The target is a DUF5675 domain-containing protein from Alteromonas.

Target sequence: MKLWLNRLSTDNQGTPGHLFLGPWTAHTLELPWRDNQPNISCIPAGEYPIRLVKTRKPIGGRSHLYLIENVPGRTSILFHAGTFAGNKDEGFKTSVLGCVLTGYRTGSYQNQRAIFDTRRAVGDMLAILGGKPSTLIITNGWEKTHD

Starting minibinder: NAKEEFNKKIKKIEKMPIFQQSLEVSKLRVEVKMKKIKEDPELMKEIKEGKVDPIDVIFDVLDMYPLSIEEIKKLADKYEKLFQ

Predicted complex (target, then binder):
Amino acid sequence: MKLWLNRLSTDNQGTPGHLFLGPWTAHTLELPWRDNQPNISCIPAGEYPIRLVKTRKPIGGRSHLYLIENVPGRTSILFHAGTFAGNKDEGFKTSVLGCVLTGYRTGSYQNQRAIFDTRRAVGDMLAILGGKPSTLIITNGWEKTHD
Amino acid sequence: NAKEEFNKKIKKIEKMPIFQQSLEVSKLRVEVKMKKIKEDPELMKEIKEGKVDPIDVIFDVLDMYPLSIEEIKKLADKYEKLFQ
């Protein structure tokens, strides 16, 4: 079963998206696109293997999370819980250095885009995948393939 | 003790209308978690040294419970002031 992440836009408050896994859906939030630079950018659109790994420390109360593999120039890109993915160089908050935040609700806090219900959404994604390897497809929704 | 105080607060909540009970239980659980965090000397040291952003700690706790976005914002404002 494949995951599809369709990103809606990208700006200094992050890169919001929709995540699809069969009938299951969630929101995502990633860092702005900044040319795949480590620690400041979301990862490139494309197709990636993903697998369950054990993290060194728990993130959002979990020690087993899905890793996105084969990202050029990047390591340790996970799906995990958290709230903000803004451009820190422009004064916005971030909980990630390139990871994909996954949650059931979106909104804002102090005029910055935020994602909520992230522990529950990550847990449900893990339960559906059942620890099995899978494939992630990331598309940038602002890029048309035929226009 | 902390357990007896928690149970006392639960008994007061049980007298409220049923949908209000869920909100009040969630707020109480947040309060307990935030109190434990403020009593954790290693974590408080990391926050003071800038190694841990308190906003990430606050939202991680709020994310544990079924709160409306409006309630999340109010509680985030409340607890952010307690780390200043």

All structures and effects described here come from computation, and none has been measured by experiment.

The first round applies M64F/L67K/E80D to the binder. M64, on helix 4, lies against target R119, the backbone of loop residue L67 hydrogen-bonds to target R105, and E80, on helix 5, hydrogen-bonds to target Y109 and Q110. Predicted binding is far weaker, so the starting design remains the running best. The variant cannot be placed reliably on the target, and the loss cannot be assigned to any one change.

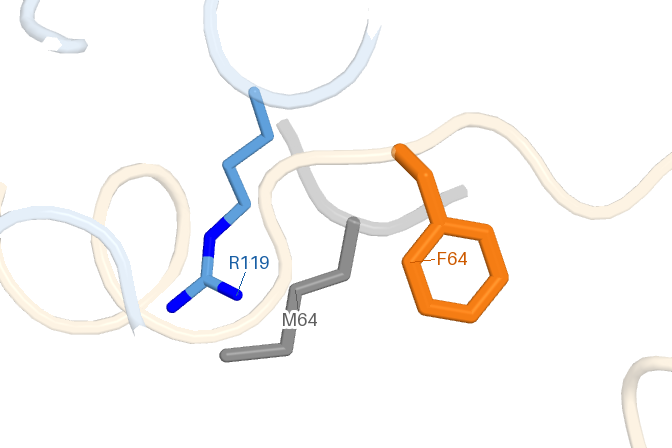
M64F beside target R119, overlaid on the earlier pose, with the old side chain gray, the new one orange and the target blue. Each close-up shows one of several predicted models, with close polar atoms joined by dashes; the text goes by what most predictions agree on, which may be fewer bonds.

Round 2 makes I18E, at a binder loop position with no steady hold on the target. Predicted affinity is higher, and this becomes the running best. The glutamate finds no lasting partner either, so the contacts do not explain the gain.

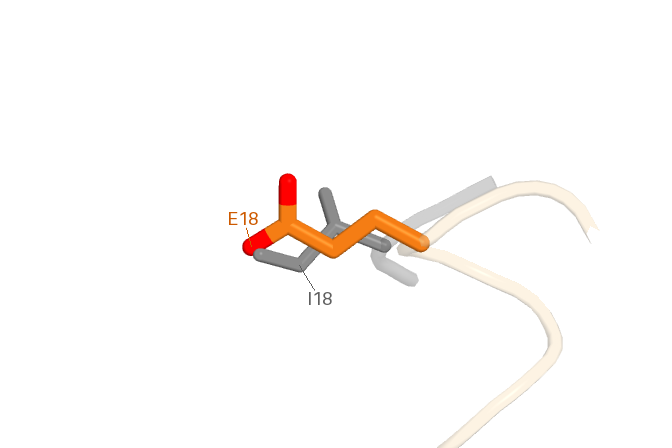
I18E, with no target residue near enough to draw.

Round 3 combines D56E/F59L/I69V. On helix 4, D56 touches and hydrogen-bonds to target S95, while F59 sits among target T83, F84, Y109 and F116. On helix 5, I69 leans on target R105 and F116. The result is a large predicted loss, and the changes are dropped. No dependable complex emerges. Leucine and valine may fill the largely aromatic surface less well, but the longer acid at 56 could also contribute.

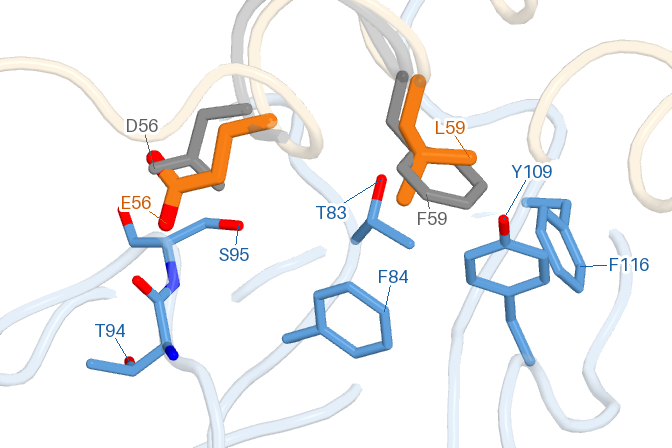
F59L and D56E with target T83, F84, T94, S95, Y109 and F116.

In round 4, D60P replaces the helix 4 aspartate that forms a salt bridge with target R119. This is predicted to be severely damaging and is not kept. The binder's placement becomes uncertain. Proline removes both the charge and a backbone NH, so it probably distorts the helix as well as breaking the bridge.

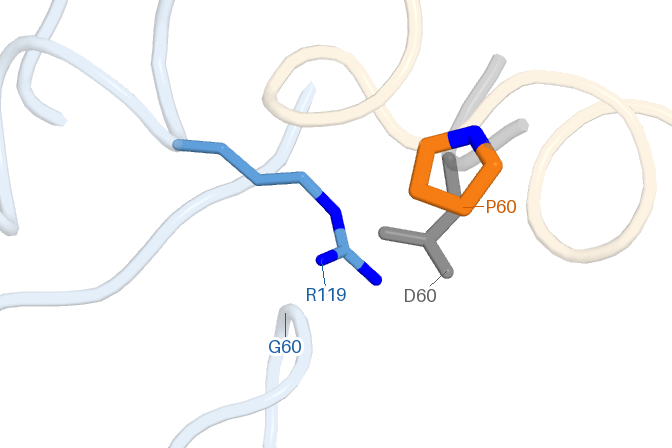
D60P overlaid on the earlier pose, with target G60 and R119.

Round 5 brings F19K/V30I/D56N. Binder F19, in a loop, and V30, on helix 2, have no persistent target contacts, whereas D56 bonds to target S95. The variant is superior by the score, and all three changes join the running best. N56 keeps the S95 contacts and adds a hydrogen bond to the backbone of target T94, while binder I69 loses touch with target R105. An amide can donate hydrogen bonds where a carboxylate only accepts them, which makes D56N a plausible source of the gain, though its effect is not isolated.

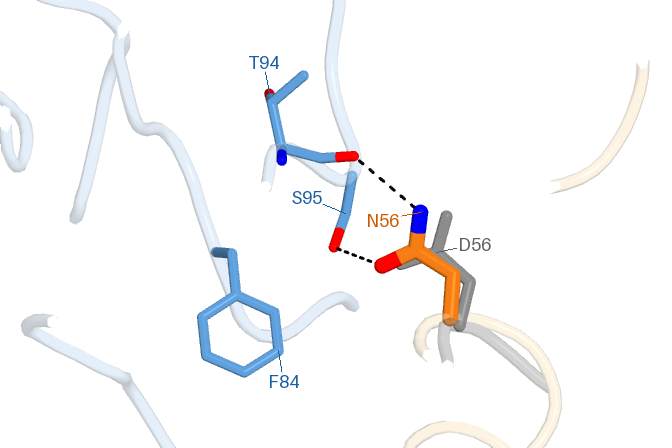
D56N with target F84, T94 and S95.

Round 6 reverses a charge with E80K, where the glutamate hydrogen-bonds to target Y109 and Q110. Predicted binding is about the same, and the running best keeps E80. Lysine bonds only to Q110, and binder D77 loses a backbone hydrogen bond with target Y109. A glutamine can partner either a donor or an acceptor, which may be why both charges suit this spot.

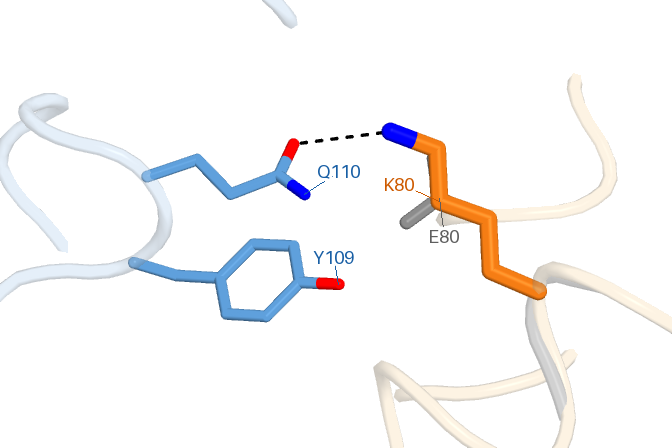
E80K with target Y109 and Q110.

Round 7 pairs F59W/I69V. F59 occupies the target patch of T83, F84, Y109 and F116, and I69 now rests on F116 alone. Predicted affinity is much lower, and neither change stays. Tryptophan meets the same target residues, and valine keeps F116 and regains R105, so the contacts offer no clear explanation. The larger indole may fit the patch poorly, although the valine could share the blame.

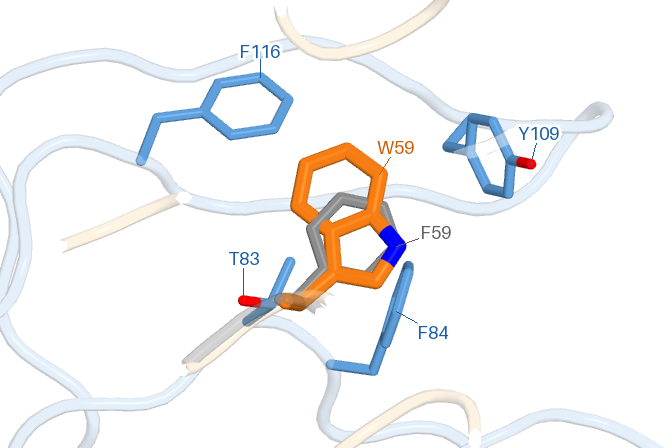
F59W with target T83, F84, Y109 and F116.

Round 8 tries E46I/F59W, changing the same phenylalanine along with a helix 3 glutamate that has no regular partner on the target. The pair is far inferior by the score and is set aside. There is no trustworthy bound arrangement to inspect. Since F59W is shared with the previous round, suspicion of the tryptophan grows, though E46I could affect the binder's own fold.

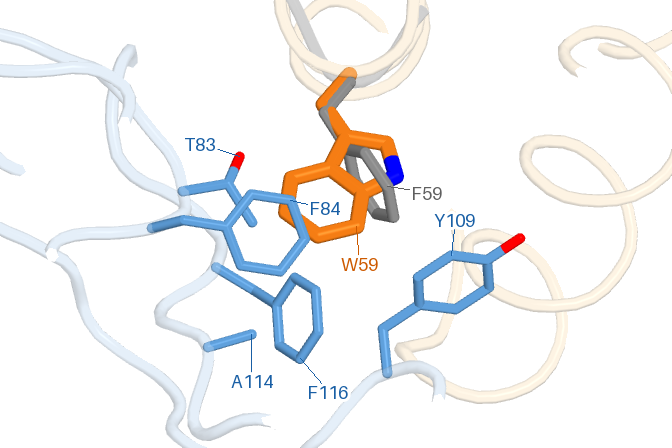
F59W overlaid on the earlier pose, with target T83, F84, Y109, A114 and F116.

In round 9, N56Y/F59W replaces the asparagine bonded to target T94 and S95 and the phenylalanine a helical turn away in the aromatic patch. Predicted binding is much weaker, leaving the running best unchanged. The complex is too uncertain to read, but two bulkier side chains on one helix face could well crowd the interface. Every variant with W59 has fared badly, although none carries it alone.

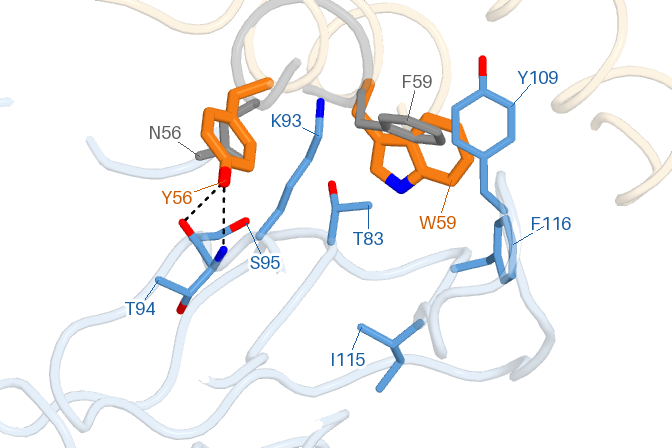
F59W and N56Y with target T83, K93, T94, S95, Y109, I115 and F116.

Round 10 makes D60A, at the binder's salt bridge to target R119. This gives a predicted loss, and D60 stays. Alanine only grazes the arginine, so the missing charge pair is the likely cause. The loss is smaller than with proline, as one would expect if alanine preserves the helix and proline disturbs it.

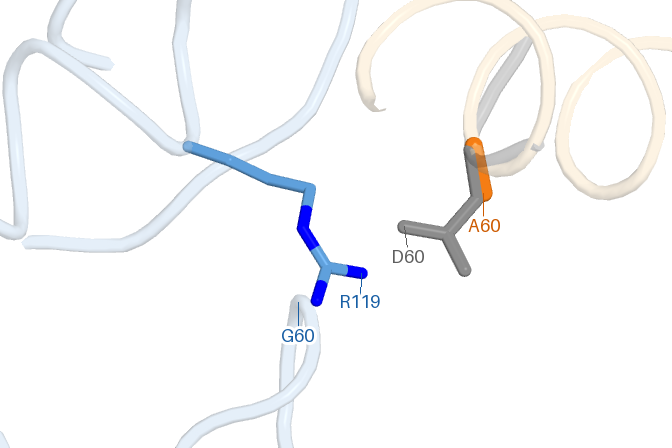
D60A with target G60 and R119.

Round 11 introduces N56E/I69P, changing the binder's partner for target T94 and S95 and an isoleucine that touches target F116. The combination is predicted to be highly damaging and is discarded. E56 holds S95 but lacks the T94 backbone bond, and P69 has no stable contact. Binder K73 lets go of target S108 and Y109. Binder D53 gains a salt bridge to target K93, and binder D63 no longer sits close to the like charge of target D117, but these apparently do not compensate. Either change may contribute, since contacts are lost on both helices.

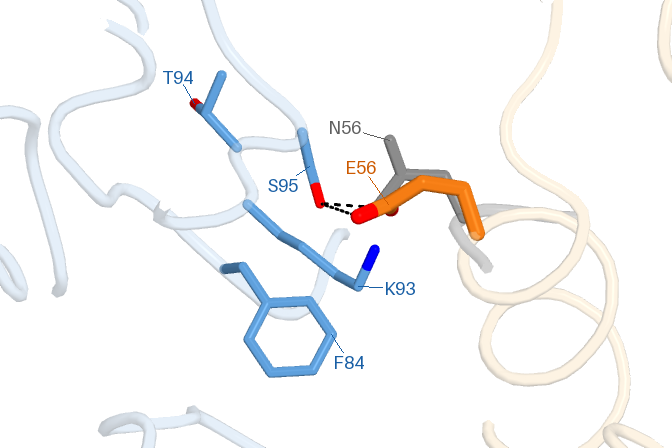
N56E with target F84, K93, T94 and S95.

Round 12 makes F59A/D60P/I72L. F59 fills the aromatic patch, D60 pairs with target R119, and I72, on helix 5, presses against target F116. Predicted affinity is far lower, and nothing is carried forward. The variant has no well-defined position on the target. D60P alone already gave a large loss, so little can be learned here about the other two changes.

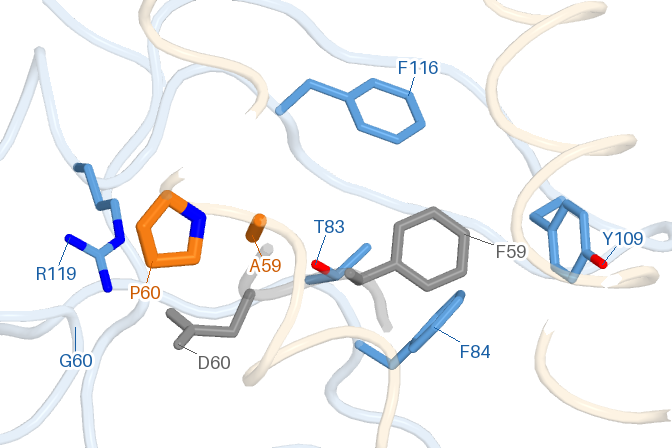
F59A and D60P overlaid on the earlier pose, with target G60, T83, F84, Y109, F116 and R119.

Round 13 applies Q21E/M64Q. Binder Q21 is a loop residue without a consistent target contact, and M64 lies along target R119. Predicted binding is stronger, and both changes enter the running best. Q64 still lies along R119 and E21 stays unengaged, so no new contact accounts for the gain. A polar amide may be a better neighbour for arginine than methionine is, or the added negative charge may help, but the two cannot be separated.

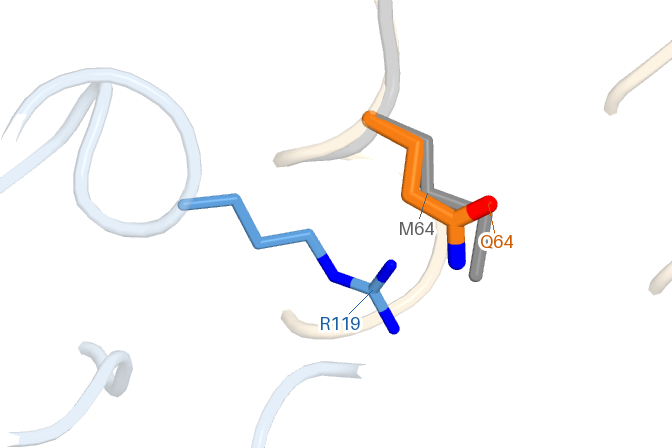
M64Q with target R119.

Round 14 combines Q64Y/I72Q/D77I. Q64 touches target R119, I72 touches target F116, and D77, on helix 5, rests against target Y109 and hydrogen-bonds to it. The variant is inferior by the score and is not adopted. Y64 keeps R119, but Q72 scarcely reaches F116, and I77 touches Y109 without hydrogen bonding. Binder E80 also loses its bond to target Q110, while binder D60 gains a backbone hydrogen bond with R119 and binder I69 regains target R105. Poorer nonpolar cover of F116 and the lost bonds around Y109 probably outweigh those additions.

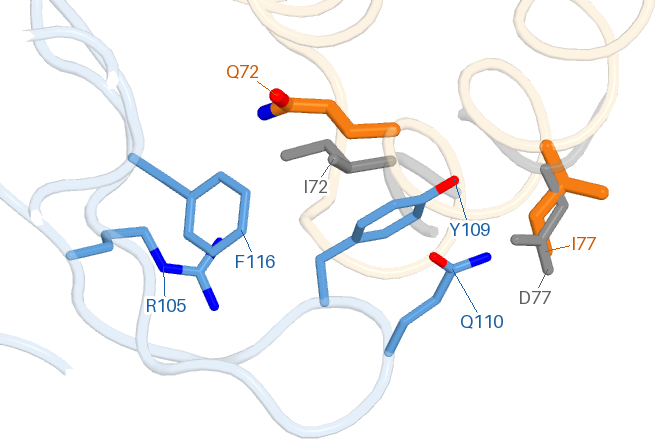
D77I and I72Q with target R105, Y109, Q110 and F116.

Round 15 makes the single change N56K, at the asparagine that bonds to target S95 and the T94 backbone. A large predicted loss follows, so N56 is retained. Lysine makes neither bond and merely brushes S95. It is probably too long for this polar site, and its charge may be unwelcome near target K93.

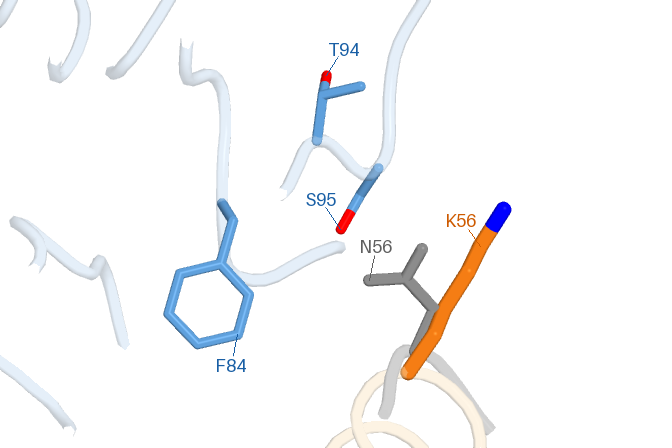
N56K with target F84, T94 and S95.

Round 16 tests I69P alone, near the start of helix 5, where the isoleucine meets target F116. Predicted affinity is lower, and the running best stands. Proline gives up F116 and has only a glancing contact with target R105. As in round 11, binder K73 loses its bond to the target S108 backbone and its contact with Y109, suggesting that proline shifts how the helix sits. The larger loss in that round hints that N56E carried its own cost, although the parent designs differ.

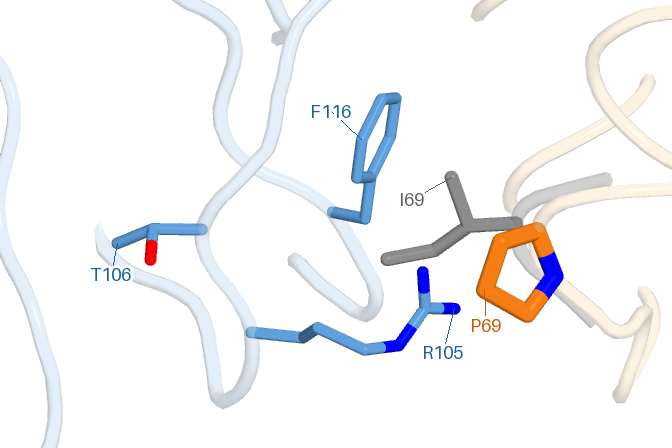
I69P with target R105, T106 and F116.

The overall best is the design from round 13, which carries I18E/F19K/Q21E/V30I/D56N/M64Q and has far stronger predicted binding than the start, with a confidently modelled interface.

Its sequence: NAKEEFNKKIKKIEKMPEKQESLEVSKLRIEVKMKKIKEDPELMKEIKEGKVDPINVIFDVLDQYPLSIEEIKKLADKYEKLFQ

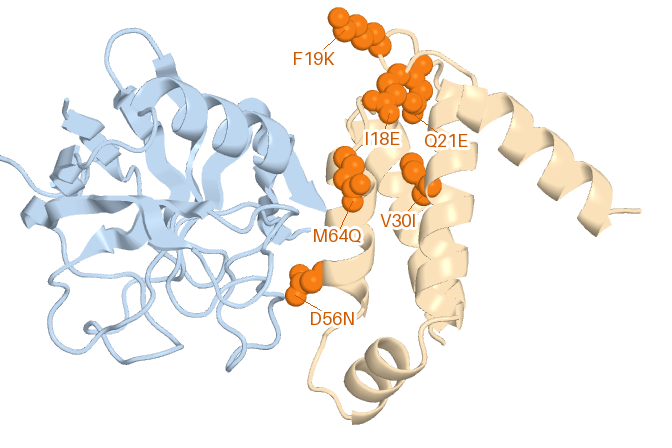
The whole final complex, with the target pale blue, the binder pale orange and side chains that differ from the start as orange spheres.

The predictions favor a binder whose helices 4 and 5 cover the target's aromatic surface and surround it with well-matched polar groups. At the centre they favor phenylalanine at 59, against target T83, F84, Y109 and F116, although its replacements were only tried alongside other changes. Binder I69 and I72 supply nonpolar cover for F116, while I55 and A76, which were never varied, meet Y109.

Around that centre, the favored binder residues are a short amide at 56 for target T94 and S95, and an aspartate at 60 for target R119, with glutamine at 64 alongside. Binder D63, also never varied, hydrogen-bonds to the target backbone from D117 to R119, and binder K73, D77 and E80 bond along target S108 to Q110. Position 80 tolerates lysine as well as glutamate. Charged residues at binder loop positions 18, 19 and 21 accompany the predicted gains without steady target contacts, though only I18E is shown to help by itself.

The predictions argue against proline at binder position 60 or 69, removing the acid at 60, and lysine at 56. Less firmly, because the changes came in groups, they also disfavor other long or bulky residues at 56, a larger or smaller side chain at 59, and making 72 polar while making 77 nonpolar.